Mutating a minibinder against a GreA/GreB domain protein

The target was the transcription elongation factor GreA/GreB C-terminal domain-containing protein from Paenibacillus.

Target sequence: MNHSLLLQTSRTQLVKQLLYFDEERNGFLNHYYPGKHPQRKQAEELINRYCTVLEQLLSDYSEEKLCSSVLIGSRLDLRYLADGYIDTYTIVFPAYTDPAEGKISWLSPLGMQLLMAQRNHEYELEVPSGKISVMIDNISFENSGEVDSAV

Starting binder: MTLEEAYERLEKALESGDYDEEKLKRLFAAFQRAVLKPEMIPDEEMDEETRKELRELAERVVKRVEEALQ

All structures and binding outcomes here were predicted rather than measured, so experiments could tell a different story.

1. The first mutant changed R to Q at position 33 and E to R at position 39, both in the binder's second helix, and ranked worse than the start. R33 had lain against target Y80 and Y85 and formed a salt bridge with D83, which neutral glutamine cannot do. E39 had touched target P109 and P128, with a backbone hydrogen bond to L110. The mutant could not be placed reliably, and either mutation could have been responsible.

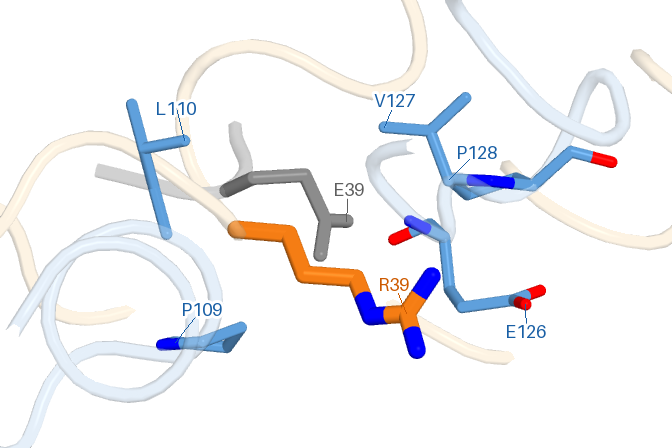
E to R at position 39, overlaid on the earlier pose near target P109, L110 and P128, with the old side chain gray, the new one orange and target residues blue. In every panel, a dashed line is a polar contact in that particular model; the text counts only contacts that most of the models share.

2. Changing F to E at position 31, Q to N at position 32 and R to K at position 55 also ranked worse. Binder Q32 had hydrogen-bonded to target S129 and leaned on I132, whereas F31 and R55 had only grazed the target. The shorter asparagine may have fallen short of S129, but there was no dependable complex to check.

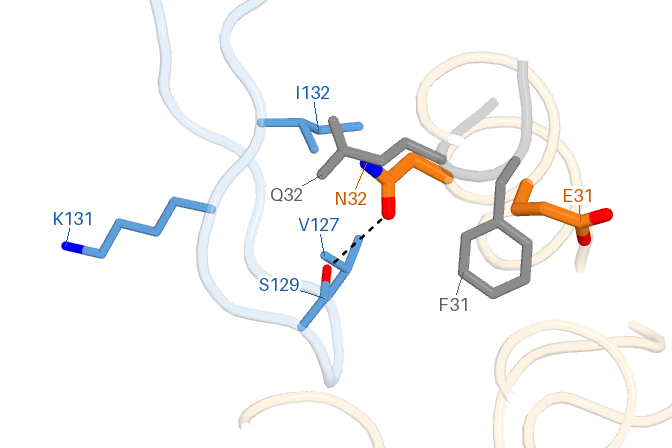
Q to N at position 32 and F to E at position 31, beside target S129 and I132.

3. With E to A at position 44 and A to S at position 58, the ranking hardly moved. The loop alanine settled against target Y32, and the serine, in helix 3, kept the old contacts with target P128 and S129. Backbone hydrogen bonds to target S108 appeared elsewhere without evident benefit, so the start remained the current lead.

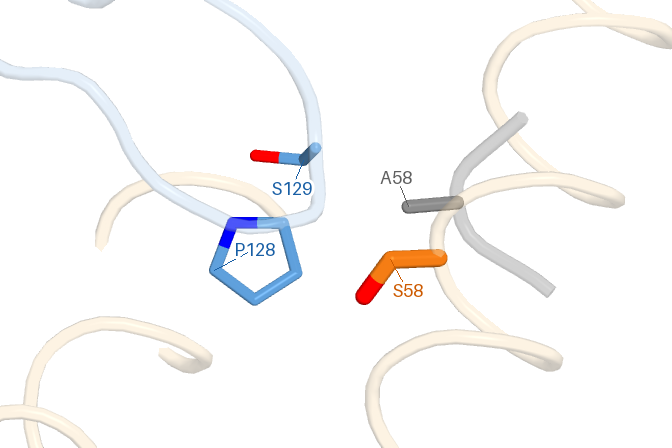
A to S at position 58, with target P128 and S129.

4. Two conservative mutations in helix 3, L to V at position 54 and E to D at position 59, ranked about level with the current lead and were not kept. The valine just reached target P128, where leucine had made no lasting contact, and either acid at position 59 merely brushed that proline.

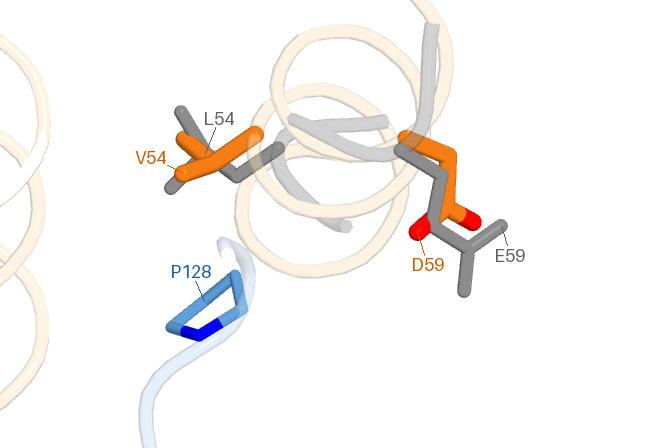
E to D at position 59 and L to V at position 54, near target P128.

5. M to L at position 40 and E to K at position 44, in the loop after helix 2, made no real difference and were set aside. Leucine retained methionine's hydrophobic contacts with target Y89 and I104 but lost P99. Lysine rested on target Y32 and hydrogen-bonded to the backbone of H31. Once again, extra contact from position 44 brought no net gain.

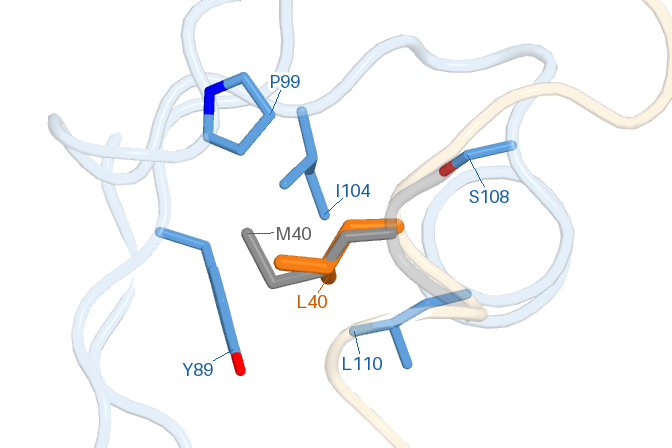
M to L at position 40, among target Y89, P99 and I104.

6. The next mutant combined F to Y at position 31, L to R at position 36 and E to N at position 44. It ranked worse and had no trustworthy binding geometry. Positions 31 and 44 had been peripheral, but binder L36 had nestled among target Y80, V127 and I132. Putting a charge into that hydrophobic patch was the likeliest cause, although it was not tested alone.

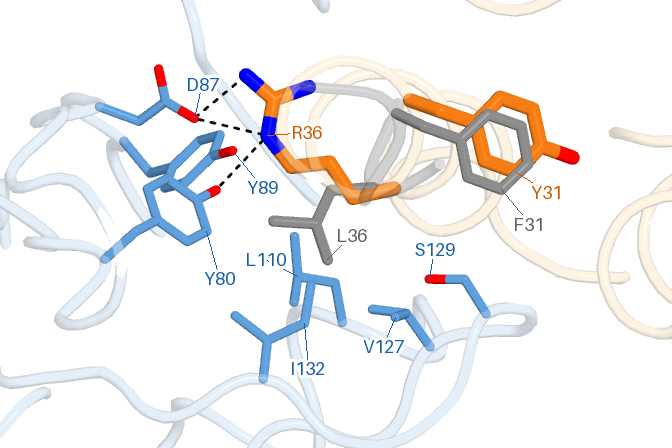
L to R at position 36 and F to Y at position 31, with target Y80, V127, S129 and I132.

7. E to L at position 59 together with V to A at position 62 ranked better, and this mutant became the current lead. Where glutamate had skimmed target P128, leucine sat properly against it, while the smaller alanine preserved the contact with target S129. A proline ring offers a nonpolar face, which plausibly suited leucine better than a carboxylate, though either helix 3 mutation could have contributed.

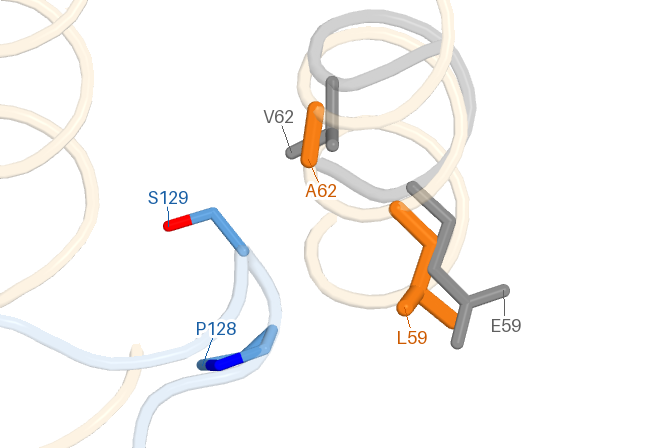
V to A at position 62 and E to L at position 59, facing target P128 and S129.

8. Two charge-preserving mutations, R to K at position 33 and E to D at position 39, ranked far worse. In the current lead, R33 still engaged target Y80, Y85 and D83, and E39 touched target P128. No convincing complex emerged for the mutant. Charge alone was apparently not enough: lysine lacks arginine's flat guanidinium group, and aspartate has less reach than glutamate.

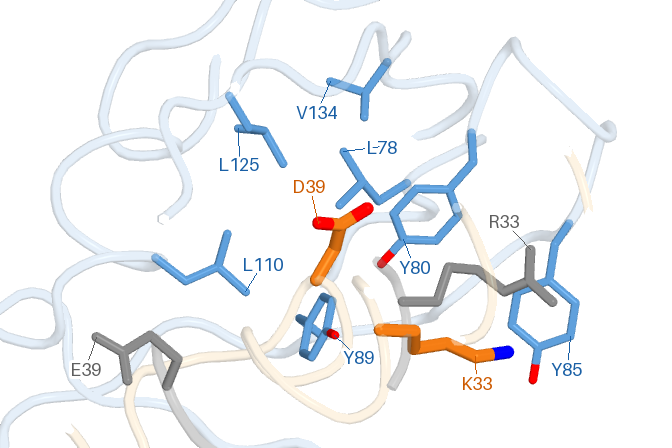
R to K at position 33 and E to D at position 39, superposed on the earlier pose with target Y80, Y85 and L110.

9. A far worse ranking followed Q to L at position 32 and I to Y at position 41. Leucine could not reproduce glutamine's side-chain hydrogen bond to target S129, while binder I41 had had no persistent contact to lose. That pointed tentatively to position 32, although the mutant's placement was too uncertain to confirm it.

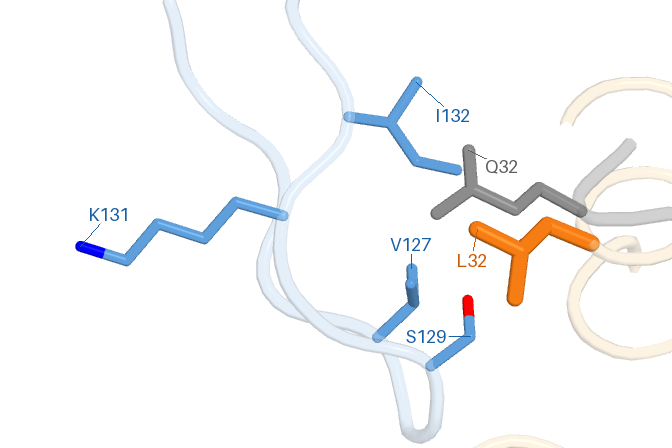
Q to L at position 32, overlaid on the earlier pose beside target S129 and I132.

10. Introducing A to Y at position 29 and I to W at position 41 ranked far worse too, leaving no well-defined complex. Binder A29 had only brushed target A82 and D83, and I41 had no regular partner, so lost contacts did not explain the result. The large rings may simply have lacked room.

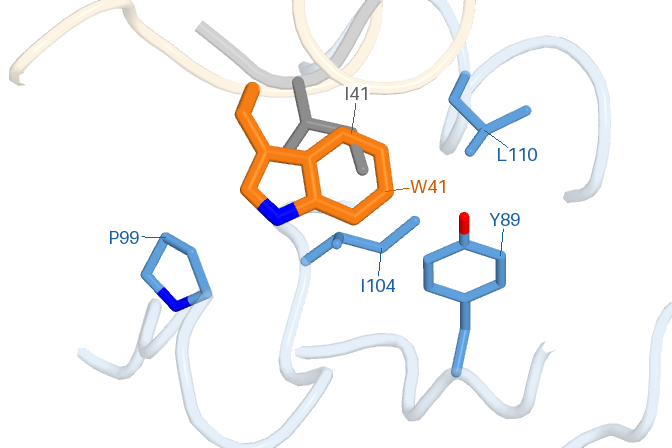
I to W at position 41, set on the earlier pose near target Y89, P99, I104 and L110.

11. The mutant with R to S at position 26 and R to L at position 33 ranked far worse and could not be positioned with confidence. Binder R26 had made no consistent contact, so suspicion fell on position 33. Leucine could offer the target's tyrosines a nonpolar surface, but had no charge to pair with target D83.

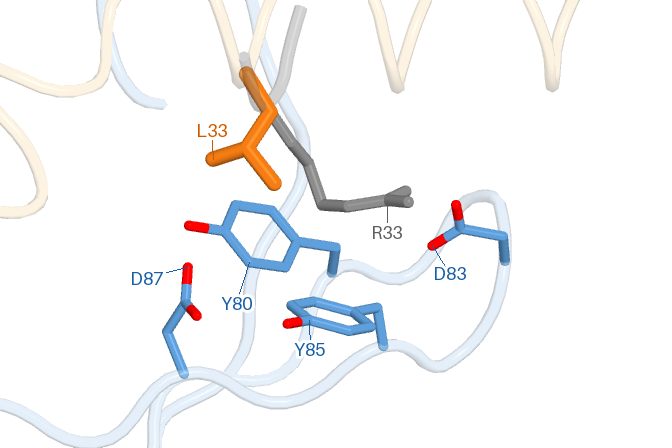
R to L at position 33, superposed on the earlier pose with target Y80, D83 and Y85.

12. L to V at position 36, P to N at position 42 and A to I at position 58 ranked far better, and all three passed into the current lead. The binder shifted on the target. L36 had contacted target Y80, L110 and V127, whereas valine met V127 and P128. N42 stayed marginal, and I58 touched target S129 but no longer P128. Binder R26 reached target D83, while F28, E39 and A62 lost contacts around target P128 and S129. These exchanges did not obviously explain so large a gain, which may have come from the overall reseating.

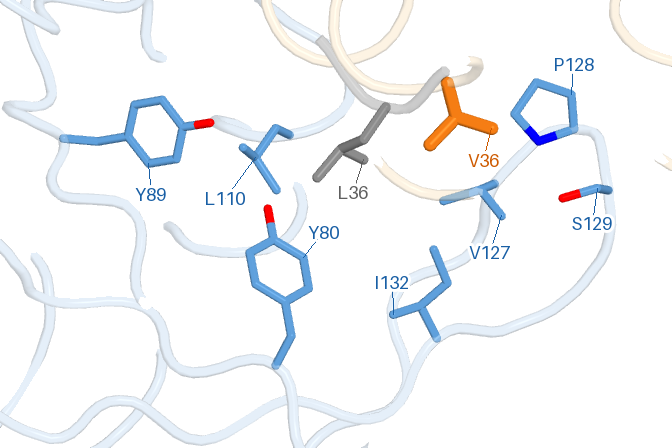
L to V at position 36, surrounded by target Y80, L110, V127 and P128.

13. Pairing A to T at position 30 with R to Y at position 33 ranked far worse. Tyrosine kept target Y80 and found V127, but gave up Y85 and the D83 salt bridge, and threonine made only glancing contacts. The binder moved, its M1 now lying against target Y80 and Y85 and its Q32 leaving target I132. Arginine had probably helped hold helix 2 in register.

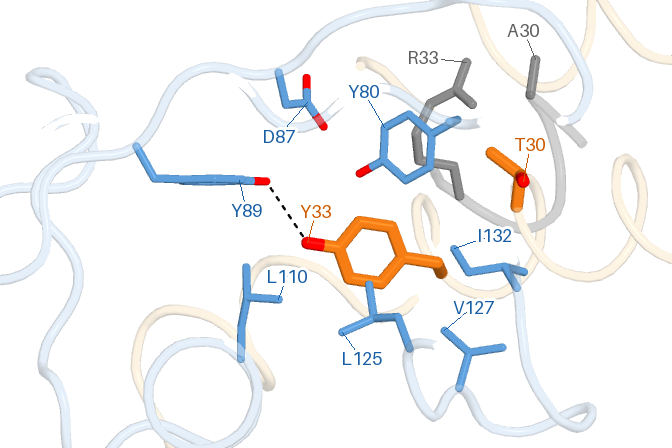
R to Y at position 33 and A to T at position 30, with target Y80, V127 and I132.

14. K to N at position 25 and P to K at position 38 ranked better, and both were carried into the current lead. Neither position had a stable target contact before or after, so the effect seemed indirect; removing a proline might have relaxed the end of helix 2. As the pose adjusted, binder V35 and I58 gained target P128, V36 traded target V127 and P128 for L110, and R26 let go of target D83.

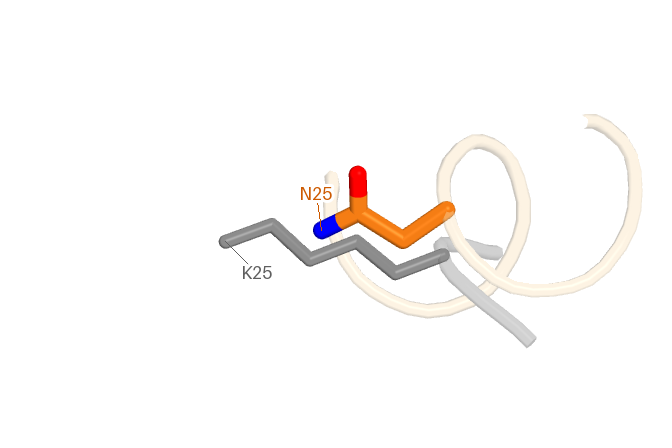
K to N at position 25, with no target residue near enough to draw.

15. The ranking was far worse with M to A at position 40 and I to Y at position 58. By now binder M40 lay among target P109, L110 and V127, its backbone hydrogen-bonded to that of L110, and I58 covered target P128 and S129. Alanine would remove most of methionine's packing surface, and tyrosine might crowd the target loop. Without a credible pose, both remained guesses.

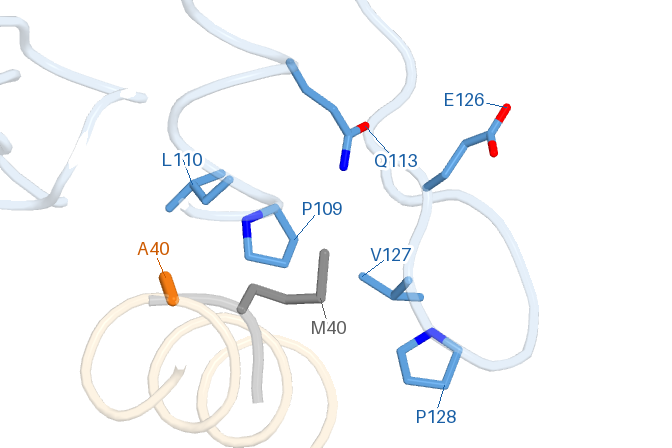
M to A at position 40, next to target P109, L110 and V127.

16. Three helix 2 mutations, F to Y at position 28, R to F at position 33 and K to R at position 37, ranked far worse, with the binding mode unresolved. Binder F28 had scarcely reached target S129, and K37 had formed a salt bridge with target D87, which arginine could in principle keep. Phenylalanine could not pair with target D83, making position 33 the main suspect.

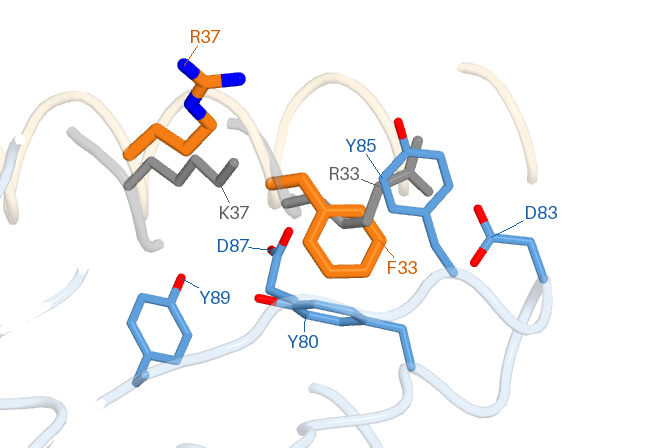
R to F at position 33 and K to R at position 37, overlaid on the earlier pose with target Y80, D83, Y85 and D87.

17. R to Y at position 33, this time with N to H at position 42, again ranked far worse. Tyrosine kept target Y80 and Y85 and even hydrogen-bonded to D83, and histidine lay against target P109 where asparagine had grazed S108. With the aromatic contacts preserved, the result suggested that a neutral hydrogen bond was a poor substitute for the salt bridge, though a cost from histidine could not be excluded.

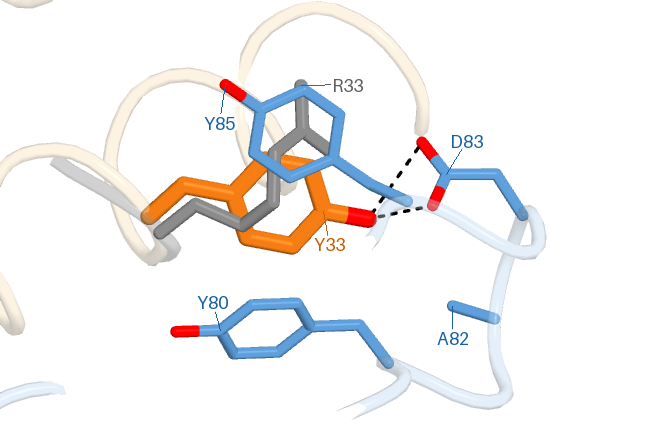
R to Y at position 33, among target Y80, A82, D83 and Y85.

18. Mutating V to N at position 36 and I to M at position 41 gave a far worse ranking. In the current lead both residues touched target L110, and I41 also met Y89 and I104. Asparagine instead lay against target V127 and P128 and hydrogen-bonded to S129, while methionine swapped L110 for P99. The binder shifted, pulling its Q32 off target I132 and its V35 and R55 off P128. The new polar bonds apparently did not repay the disturbed hydrophobic packing.

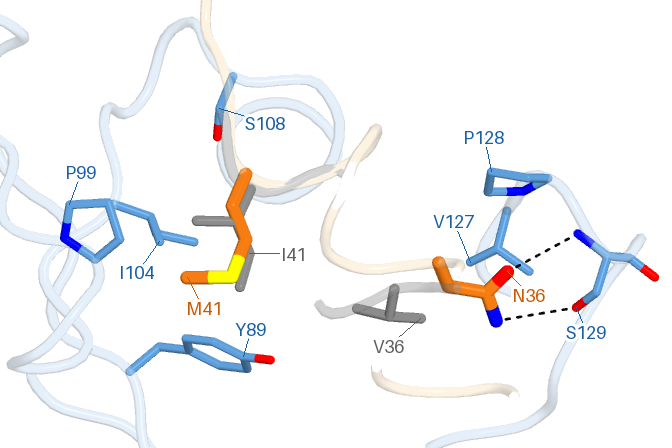
I to M at position 41 and V to N at position 36, with target Y89, P99, I104, P128 and S129.

19. R to L at position 33 with I to W at position 58 ranked far worse, and no reliable arrangement was found. Leucine again removed the charge facing target D83, and tryptophan may have been too bulky for isoleucine's place against target P128 and S129.

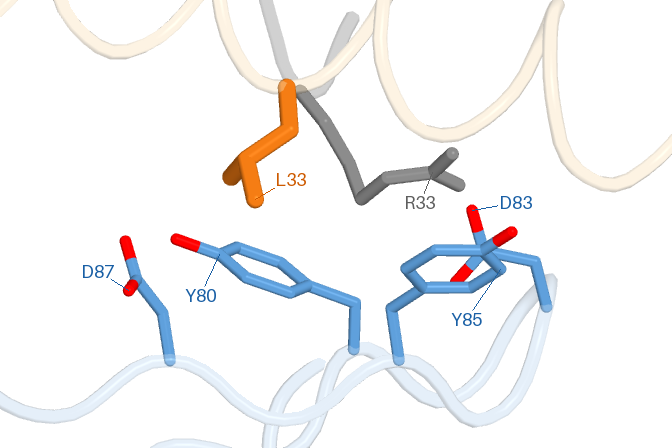
R to L at position 33, beside target Y80, D83 and Y85.

The best design overall was mutant 14, which also carried the mutations from mutants 7 and 12 and ranked far better than the start, with a confidently predicted interface.

Final binder: MTLEEAYERLEKALESGDYDEEKLNRLFAAFQRAVVKKEMINDEEMDEETRKELRELILRVAKRVEEALQ

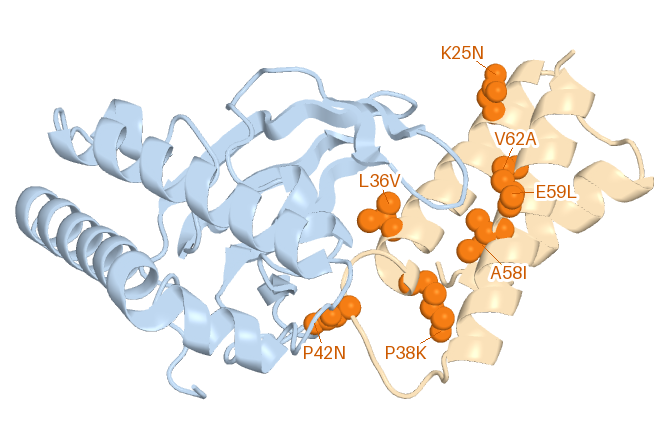
The final complex, with the target pale blue, the binder pale orange and side chains that differ from the start as orange spheres.

The predictions favored a binder with arginine at position 33, lying against target Y80 and Y85 and pairing with D83, and glutamine at position 32, hydrogen-bonding to target S129. Every mutant that replaced either ranked worse, though always alongside other mutations. Binder K37 added a salt bridge to target D87.

Around these polar contacts, the preferred side chains were nonpolar and of modest size: binder V36, M40 and I41 on the patch formed by target Y89, I104 and L110, and binder V35, I58 and A62 along target P128 and S129, with binder L59 nearby. Losing the binder's prolines at 38 and 42 accompanied gains, without being shown to cause them. The changes to avoid, judging from these combined mutants, were any replacement of binder R33 or Q32, a charged or polar residue at 36, alanine at 40, and large aromatic rings at 41 or 58.